# Redesigning a minibinder against a Streptomyces DUF4333 protein

The target was a DUF4333 domain-containing protein from Streptomyces sp. TRM68367.

Target sequence: MAAVAGVITYVLAGKDLQHTTLDRLGLKVKVDGHPAVDRTILEARIEGWYNPLPWIGRKIHDVSCPAHLKAVVGTEEMCTARTDDGRVSIPVRVVRIEGDPTKVKVFWKFER

Starting binder sequence: SSESKMKYYLDIIEKYAGDKDEELKELIKELKEYLKEPDSDEKRVFAESLSKFEDAVEALLEADEEEYEEIIDVLKHLARKALRKIKKIKKKQ

Here is the predicted structure of the unmutated complex.
């Protein structure tokens, strides 16, 4: 039981690393001529994976990201969310980009 | 007509994703209750939300297995935002 709980914790904690295929969702956007991850996707995935178990992250709601995340390695922005104890900042950045020009996959990460 | 289109998309979400996520199922059910006899403010919220719901449903219908989870999260987020707007308006009345 303990070994299984440890593996589950490791896997779910790793969901702070996300990947998004830019031309799949109808929420396609561009920033400075570059493809970008739509801020709605950022908000939705952070809401979904910030607190997957009680000991990973903490309970949040109303995630708000100020901009679309430009698909360039190193791009970063500061999202915010609300908790029972006030607002928290959630840094987000692009880690890696893969795929061909017609189906770009962006690996991005948020920090708990 | 925006209300009719919104109901159409909510029905699709319920059919194709409703048994995949219990929270989404409940959010969609709650939105559909407001659509039965919407007042003018609720109609405005639905009209404002419609294009994003349409885009997300299109993605849902075209999604492969890897993409499905992300689209479910987007649908939940959109539903939460719409409900939050409606409830905020009701609080001020």
């Amino acid at each position: 039981m303990a070994a299984v709980a440890g593996v589950i914790t490791y896997v779910l904690a790793g969901k702070d690393l996300q990947h998004t295929t830019l031309d799949r969702l109808g929420l396609k956007v561009k920033v400075d001529g570059h493809p970008a991850v739509d801020r709605t996707i950022l908000e939705a995935r952070i809401e979904g994976w910030y607190n997957p178990l009680p000991w990973i992250g903490r309970k949040i709601h109303d995630v708000s990201c100020p901009a679309h995340l430009k698909a360039v390695v190193g791009t970063e922005e500061m999202c915010t969310a609300r908790t029972d104890d006030g607002r928290v900042s959630i840094p987000v950045r692009v880690v890696r980009i893969e795929g061909d020009p017609t189906k770009v996959k962006v690996f991005w990460k948020f920090e708990r | 007509s925006s209300e009719s289109k919104m109901k159409y998309y909510l029905d699709i979400i319920e059919k194709y994703a409703g048994d995949k996520d219990e929270e989404l199922k409940e959010l969609i059910k709650e939105l559909k209750e407001y659509l039965k006899e919407p007042d003018s403010d609720e109609k405005r919220v639905f009209a404002e939300s419609l294009s994003k719901f349409e885009d997300a449903v299109e993605a849902l219908l075209e999604a492969d297995e890897e993409e499905y989870e992300e689209i479910i999260d987007v649908l939940k987020h959109l539903a939460r935002k719409a409900l939050r707007k409606i409830k905020k308006i009701k609080k001020k009345q």

The structures and binding outcomes here are all computed predictions, with no affinity measurements behind them.

Round 1. The binder substitutions V74→N and K81→F brought a large predicted loss in complex formation relative to the starting design. V74, on the binder's fourth helix, had rested against the target's I41 and A44, while K81 only grazed the target's E43. The variant could not be placed reliably on the target. Asparagine's polar amide is probably a poor match for that nonpolar patch, although the new phenylalanine may also have contributed.

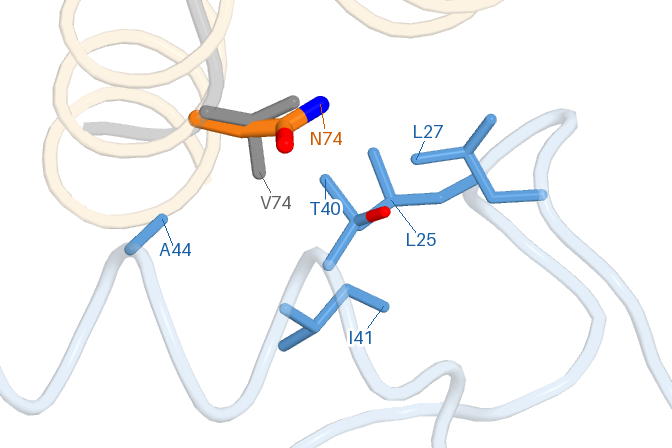
V74→N, overlaid on the earlier design's pose near the target's L27, I41 and A44, with the old side chain in gray, the new one in orange and target residues in blue. Dashes in these pictures mark polar contacts in a single prediction; a bond that most other predictions lack is treated as absent in the text.

Round 2. The variant with A56→V and V74→N was predicted to bind far worse than the starting design. A56, on the binder's third helix, had made no lasting contact with the target, and again no dependable complex emerged. Suspicion fell on the shared asparagine, which would need hydrogen-bond partners that the side chains of the target's I41 and A44 cannot offer.

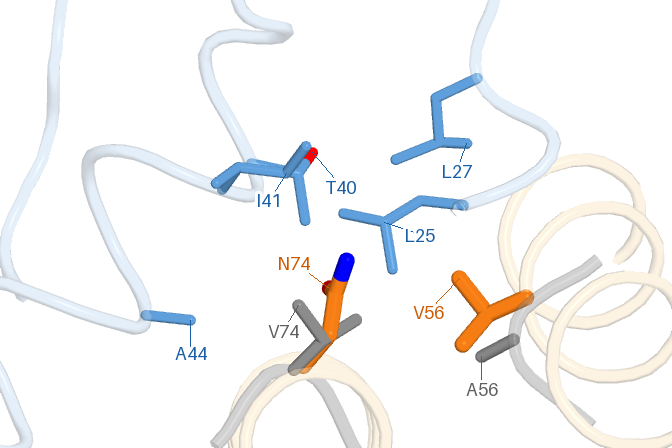
V74→N and A56→V, shown with the target's L25, L27, T40, I41 and A44.

Round 3. With E67→D and H77→F, predicted affinity was higher than for the starting design. The shorter D67 kept its salt bridge to the target's R24. H77 had hydrogen-bonded to the target's E43 and E47, and phenylalanine gave up those bonds but still lay against E43, A44 and E47 and now reached T40. Elsewhere, the binder's R84 lost its snug fit against the target's D62 while keeping the salt bridge. A nonpolar ring plausibly suited the alanine and the carbon-rich parts of its neighbors. Both substitutions were carried forward.

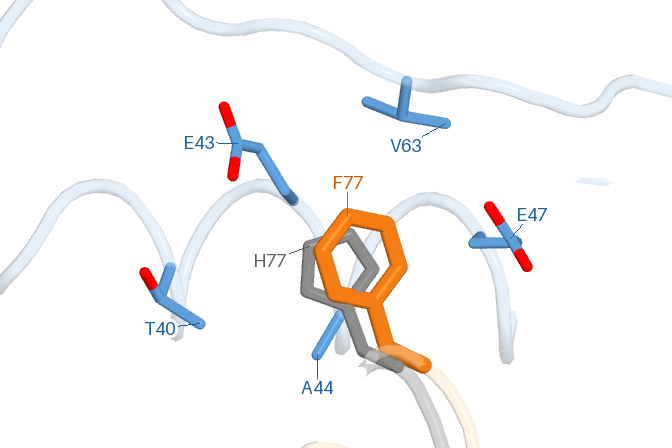
H77→F beside the target's T40, E43, A44 and E47.

Round 4. Carrying D67→Y and D73→E, the binder was greatly impaired in predicted binding relative to the best design so far, the one from round 3. Tyrosine touched the target's T21, R24 and L25 but could not replace the salt bridge to R24. The longer E73 still met the target's R45, yet lost both its salt bridge there and a hydrogen bond to W49. The binder's E70 picked up a salt bridge to R45, while its A59 left the target's L25. Well-placed charges seemed to matter more than added bulk.

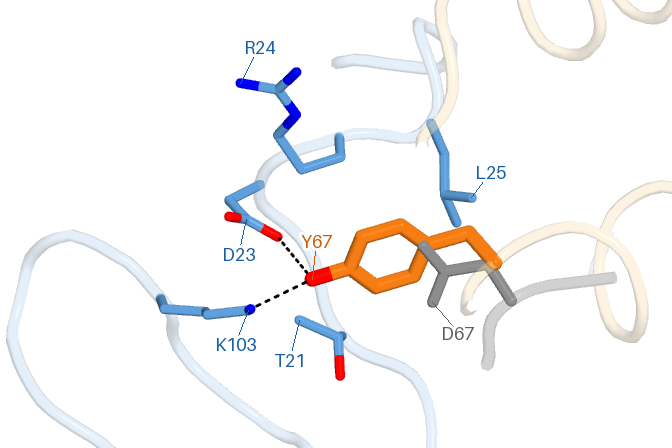
D67→Y with the target's T21, R24 and L25.

Round 5. Taken together, E70→D and F77→R appeared to strongly disfavor binding in the prediction. E70 had hydrogen-bonded to the target's T20 and lain along I41 and R45, and aspartate may have been too short to do the same. Arginine might have seemed a natural partner for the target's E43 and E47, but it removed the ring that covered A44. With no credible bound arrangement for the variant, both explanations remained inferences.

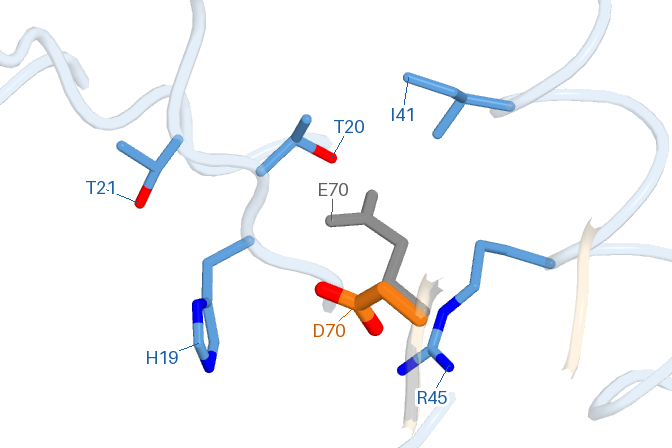
E70→D, overlaid on the earlier design's pose near the target's T20, I41 and R45.

Round 6. The predicted consequence of K52→L and E66→D was a loss in binding against the best design so far. Leucine at 52, on the third helix, only brushed the target's T40, as lysine had. E66, on the fourth helix, had formed a salt bridge with the target's K103, whereas D66 held no regular contact. The charge was the same, so the shorter reach was a likely cause.

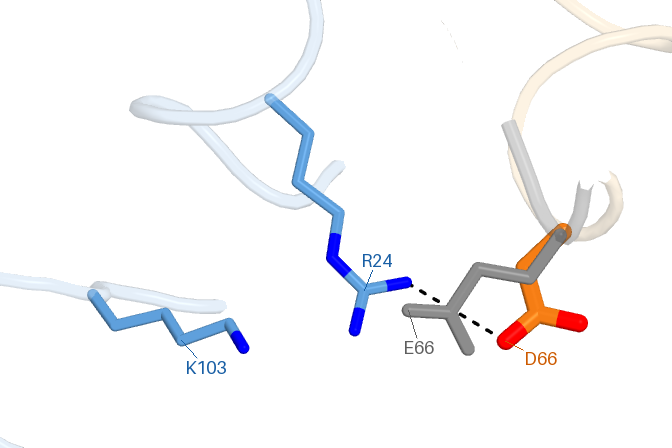
E66→D near the target's R24 and K103.

Round 7. The variant with E70→Q and V74→I was expected to bind much more weakly than the best design so far. Glutamine kept the hydrogen bond to the target's T20, added one to the backbone of H19 and lay against L25 and R45, but it no longer touched I41. Isoleucine kept A44 and also lost I41. Separation from that nonpolar target residue may have been costly, as may the removal of a negative charge beside the target's R45.

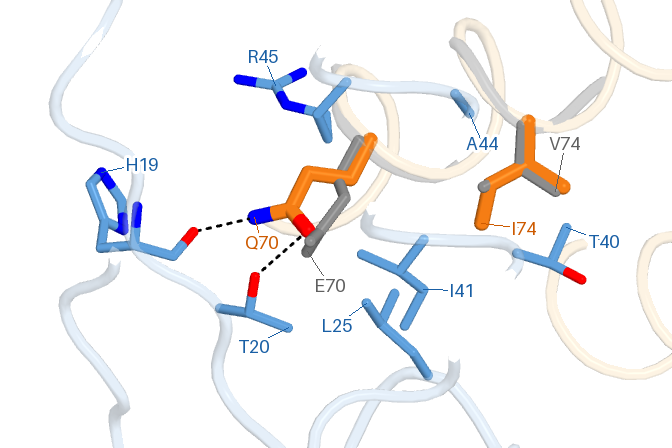
E70→Q and V74→I among the target's H19, T20, L25, I41, A44 and R45.

Round 8. For E69→D with V74→Y, modelled affinity was far lower than for the best design so far. E69 had leaned on the target's R45 and formed a salt bridge with it, and V74 had fitted against I41 and A44. The variant's position on the target was too uncertain to read new contacts. Tyrosine is much larger than valine and could have kept the helices from closing together.

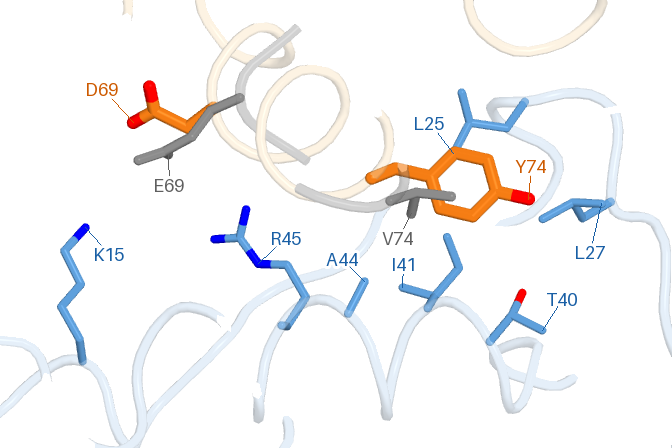
V74→Y and E69→D with the target's I41, A44 and R45.

Round 9. Carrying F77→M and R84→E, the binder fell far below the best design so far in predicted binding. R84, farther along the fourth helix, had touched the target's H61 and formed a salt bridge with D62. Glutamate would bring a like charge toward that aspartate, while flexible methionine lacks the flat face that F77 had laid over the target's helix. Either could explain why no well-defined complex was found.

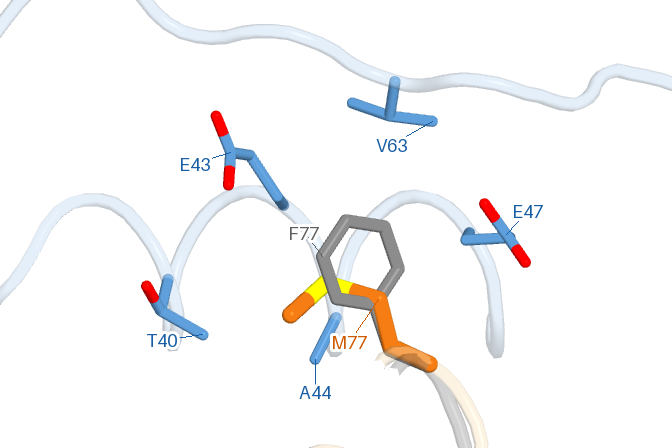
F77→M, overlaid on the earlier design's pose beside the target's T40, E43, A44 and E47.

Round 10. As a pair, E62→K and V74→N were predicted to work heavily against binding compared with the best design so far. The binder's E62, on the third helix, had not engaged the target consistently. As in rounds 1 and 2, asparagine replaced the valine facing the target's I41 and A44, and the binder had no clear placement. The same result with different accompanying substitutions strengthened the case against a polar side chain here.

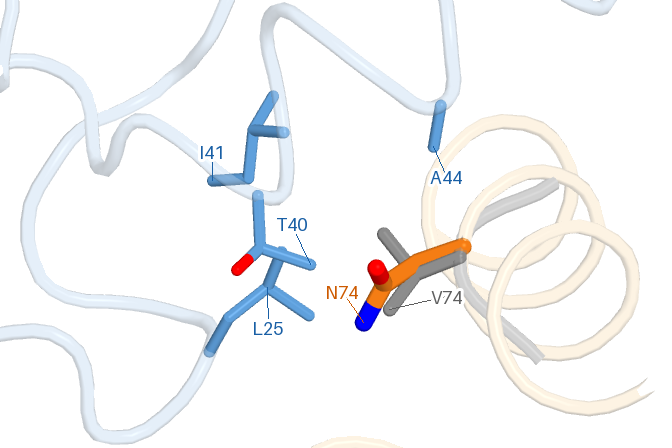
V74→N, overlaid on the earlier design's pose near the target's L25, T40, I41 and A44.

Round 11. E69→D and F77→Y led to a predicted loss in complex formation against the best design so far. D69 kept the salt bridge to the target's R45 and gained a hydrogen bond involving backbone, though it fitted less closely. Tyrosine preserved the ring's contacts and added hydrogen bonds to the target's E43 and the backbone of V63. The contacts did not clearly explain the decline. Since D69 allowed a defined complex here, Y74 became the likelier source of trouble in round 8.

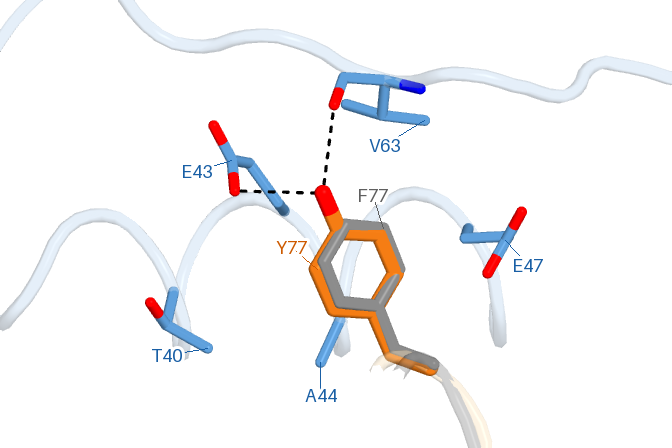
F77→Y with the target's T40, E43, A44, E47 and V63.

Round 12. The variant with R80→H and R84→A was predicted to bind far worse than the best design so far. R80 had formed a salt bridge with the target's E47, and R84 with D62, but neither replacement kept hold of the target. The binder's D73 also lost its hydrogen bond to the target's W49, although the binder's K52 gained a salt bridge to D38. These acidic target residues apparently favored long, positively charged partners.

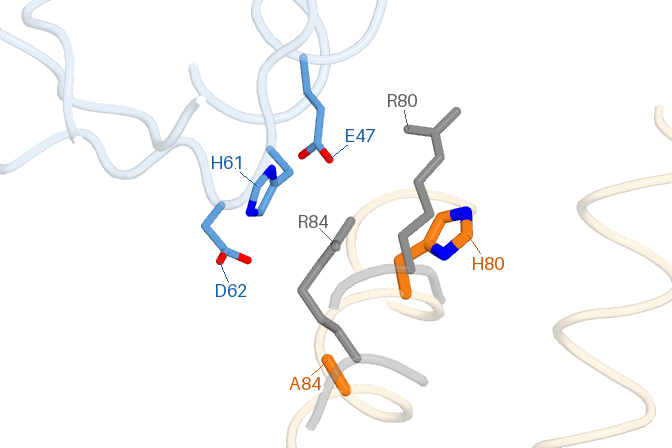
R80→H and R84→A opposite the target's E47, H61 and D62.

Round 13. With D64→E and F77→A, computed affinity was much lower than for the best design so far. D64, in the loop before the binder's fourth helix, had formed a salt bridge with the target's R24. Glutamate preserved that charge, whereas alanine removed the whole ring that had covered the target's T40, E43, A44 and E47. The missing ring seemed the likelier cause, but the model gave no trustworthy complex in which to check.

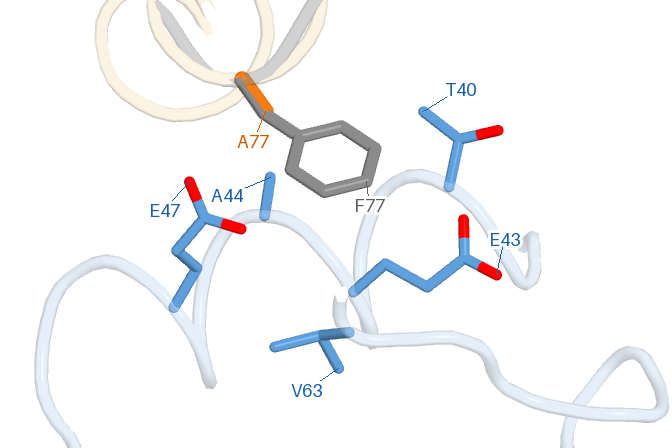
F77→A, overlaid on the earlier design's pose beside the target's T40, E43, A44 and E47.

Round 14. Carrying A59→M and F77→H, the binder was impaired in predicted binding relative to the best design so far. Methionine, on the third helix, touched the target's L25 just as alanine had. The restored histidine regained its hydrogen bonds to the target's E43 and E47, but no longer lay against T40 or E47. This echoed round 3 in suggesting that nonpolar coverage was worth more here than hydrogen bonds, though M59 could have played a part.

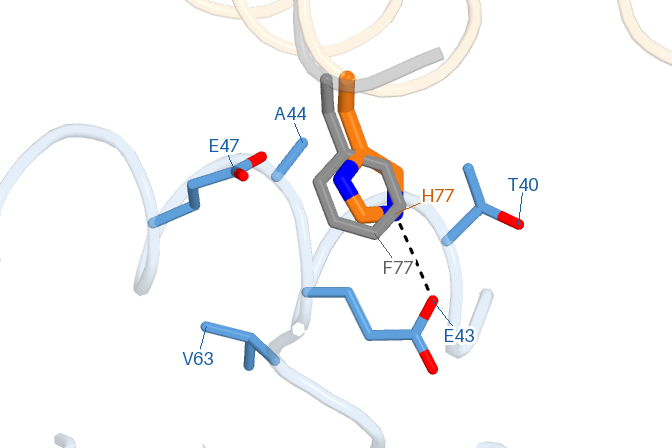
F77→H with the target's T40, E43, A44 and E47.

Round 15. Together, K7→E and K88→R appeared to favor binding, with a predicted gain over the best design so far. Position 7, on the binder's first helix, stayed off the target before and after. K88, near the end of the fourth helix, had also lacked a stable partner, but arginine formed a salt bridge with the target's D62. Its longer reach and broad charged tip offered a plausible explanation, although an indirect effect of E7 could not be excluded. Both substitutions were carried forward.

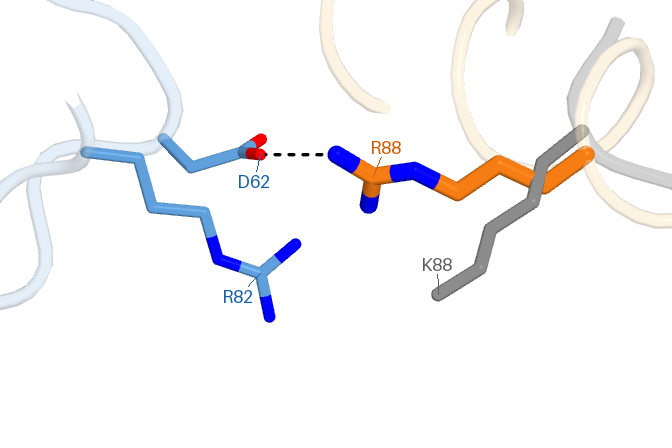
K88→R near the target's D62 and R82.

Round 16. A56→V and K81→F produced a large predicted loss against the best design so far, now the one from round 15. Valine pressed against the target's L27, which alanine had only skimmed, and position 81 stayed out of contact. The binder's K52 traded its hydrogen bond to the target's T40 for a salt bridge to D38, and D73 lost its bond to W49. The binder's E70 and L78 gained contact with the target's L25 and T40, respectively. The extra bulk may have shifted the binder, and this result also meant that N74 could not take all the blame in rounds 1 and 2.

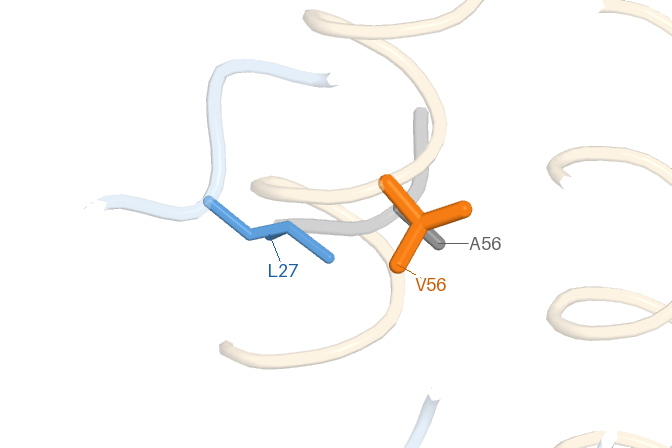
A56→V next to the target's L27.

Round 17. The variant with K29→Q and K52→V was expected to bind less well than the best design so far. Position 29, on the binder's second helix, did not engage the target with either side chain. K52 had hydrogen-bonded to the target's T40, and the short, nonpolar valine lost that contact. Leucine had also accompanied a decline in round 6, so a long polar side chain may suit this position.

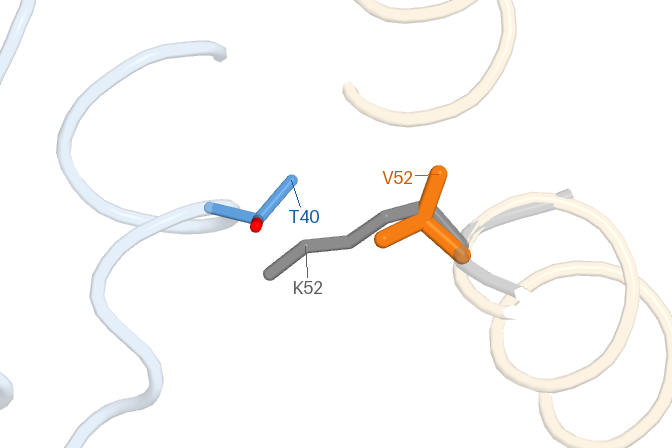
K52→V near the target's T40.

The best design overall came from round 15. It carried K7→E, E67→D, H77→F and K88→R, and was predicted to bind far better than the starting design.

Final binder sequence: SSESKMEYYLDIIEKYAGDKDEELKELIKELKEYLKEPDSDEKRVFAESLSKFEDAVEALLEADEEDYEEIIDVLKFLARKALRKIKRIKKKQ

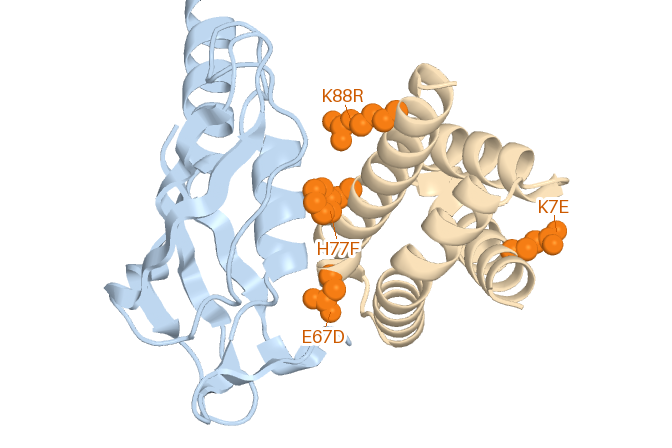
The whole final complex, with the target in pale blue, the binder in pale orange and the side chains that differ from the start as orange spheres.

Substitutions always came in pairs, so the preferences at single positions are inferences. The predictions favor an interface carried by the binder's fourth helix, with a closely fitted nonpolar center. That means a compact valine at 74, against the target's L27, I41 and A44, and phenylalanine at 77, across its T40, E43, A44 and E47.

Around that center, they favor charges that complement the target. At one end, the binder's D67 sits by the target's R24, E69 and D73 pair with R45, and D73 also bonds to W49. The binder's E70 bonds to the target's T20 while covering I41, and glutamate's reach also seems useful at 66. At the other end, arginines at 80, 84 and 88 meet the target's E47 and D62. From the third helix, K52 adds a hydrogen bond to the target's T40.

The predictions argue against polar or larger side chains at 74, giving up the ring at 77, shortening or neutralizing E70, and removing the arginines at 80 and 84. They also give no support to added bulk at 56, 67 or 81. Extra hydrogen bonds did not ensure a gain, and are best pursued only where the nonpolar fit and the existing salt bridges survive.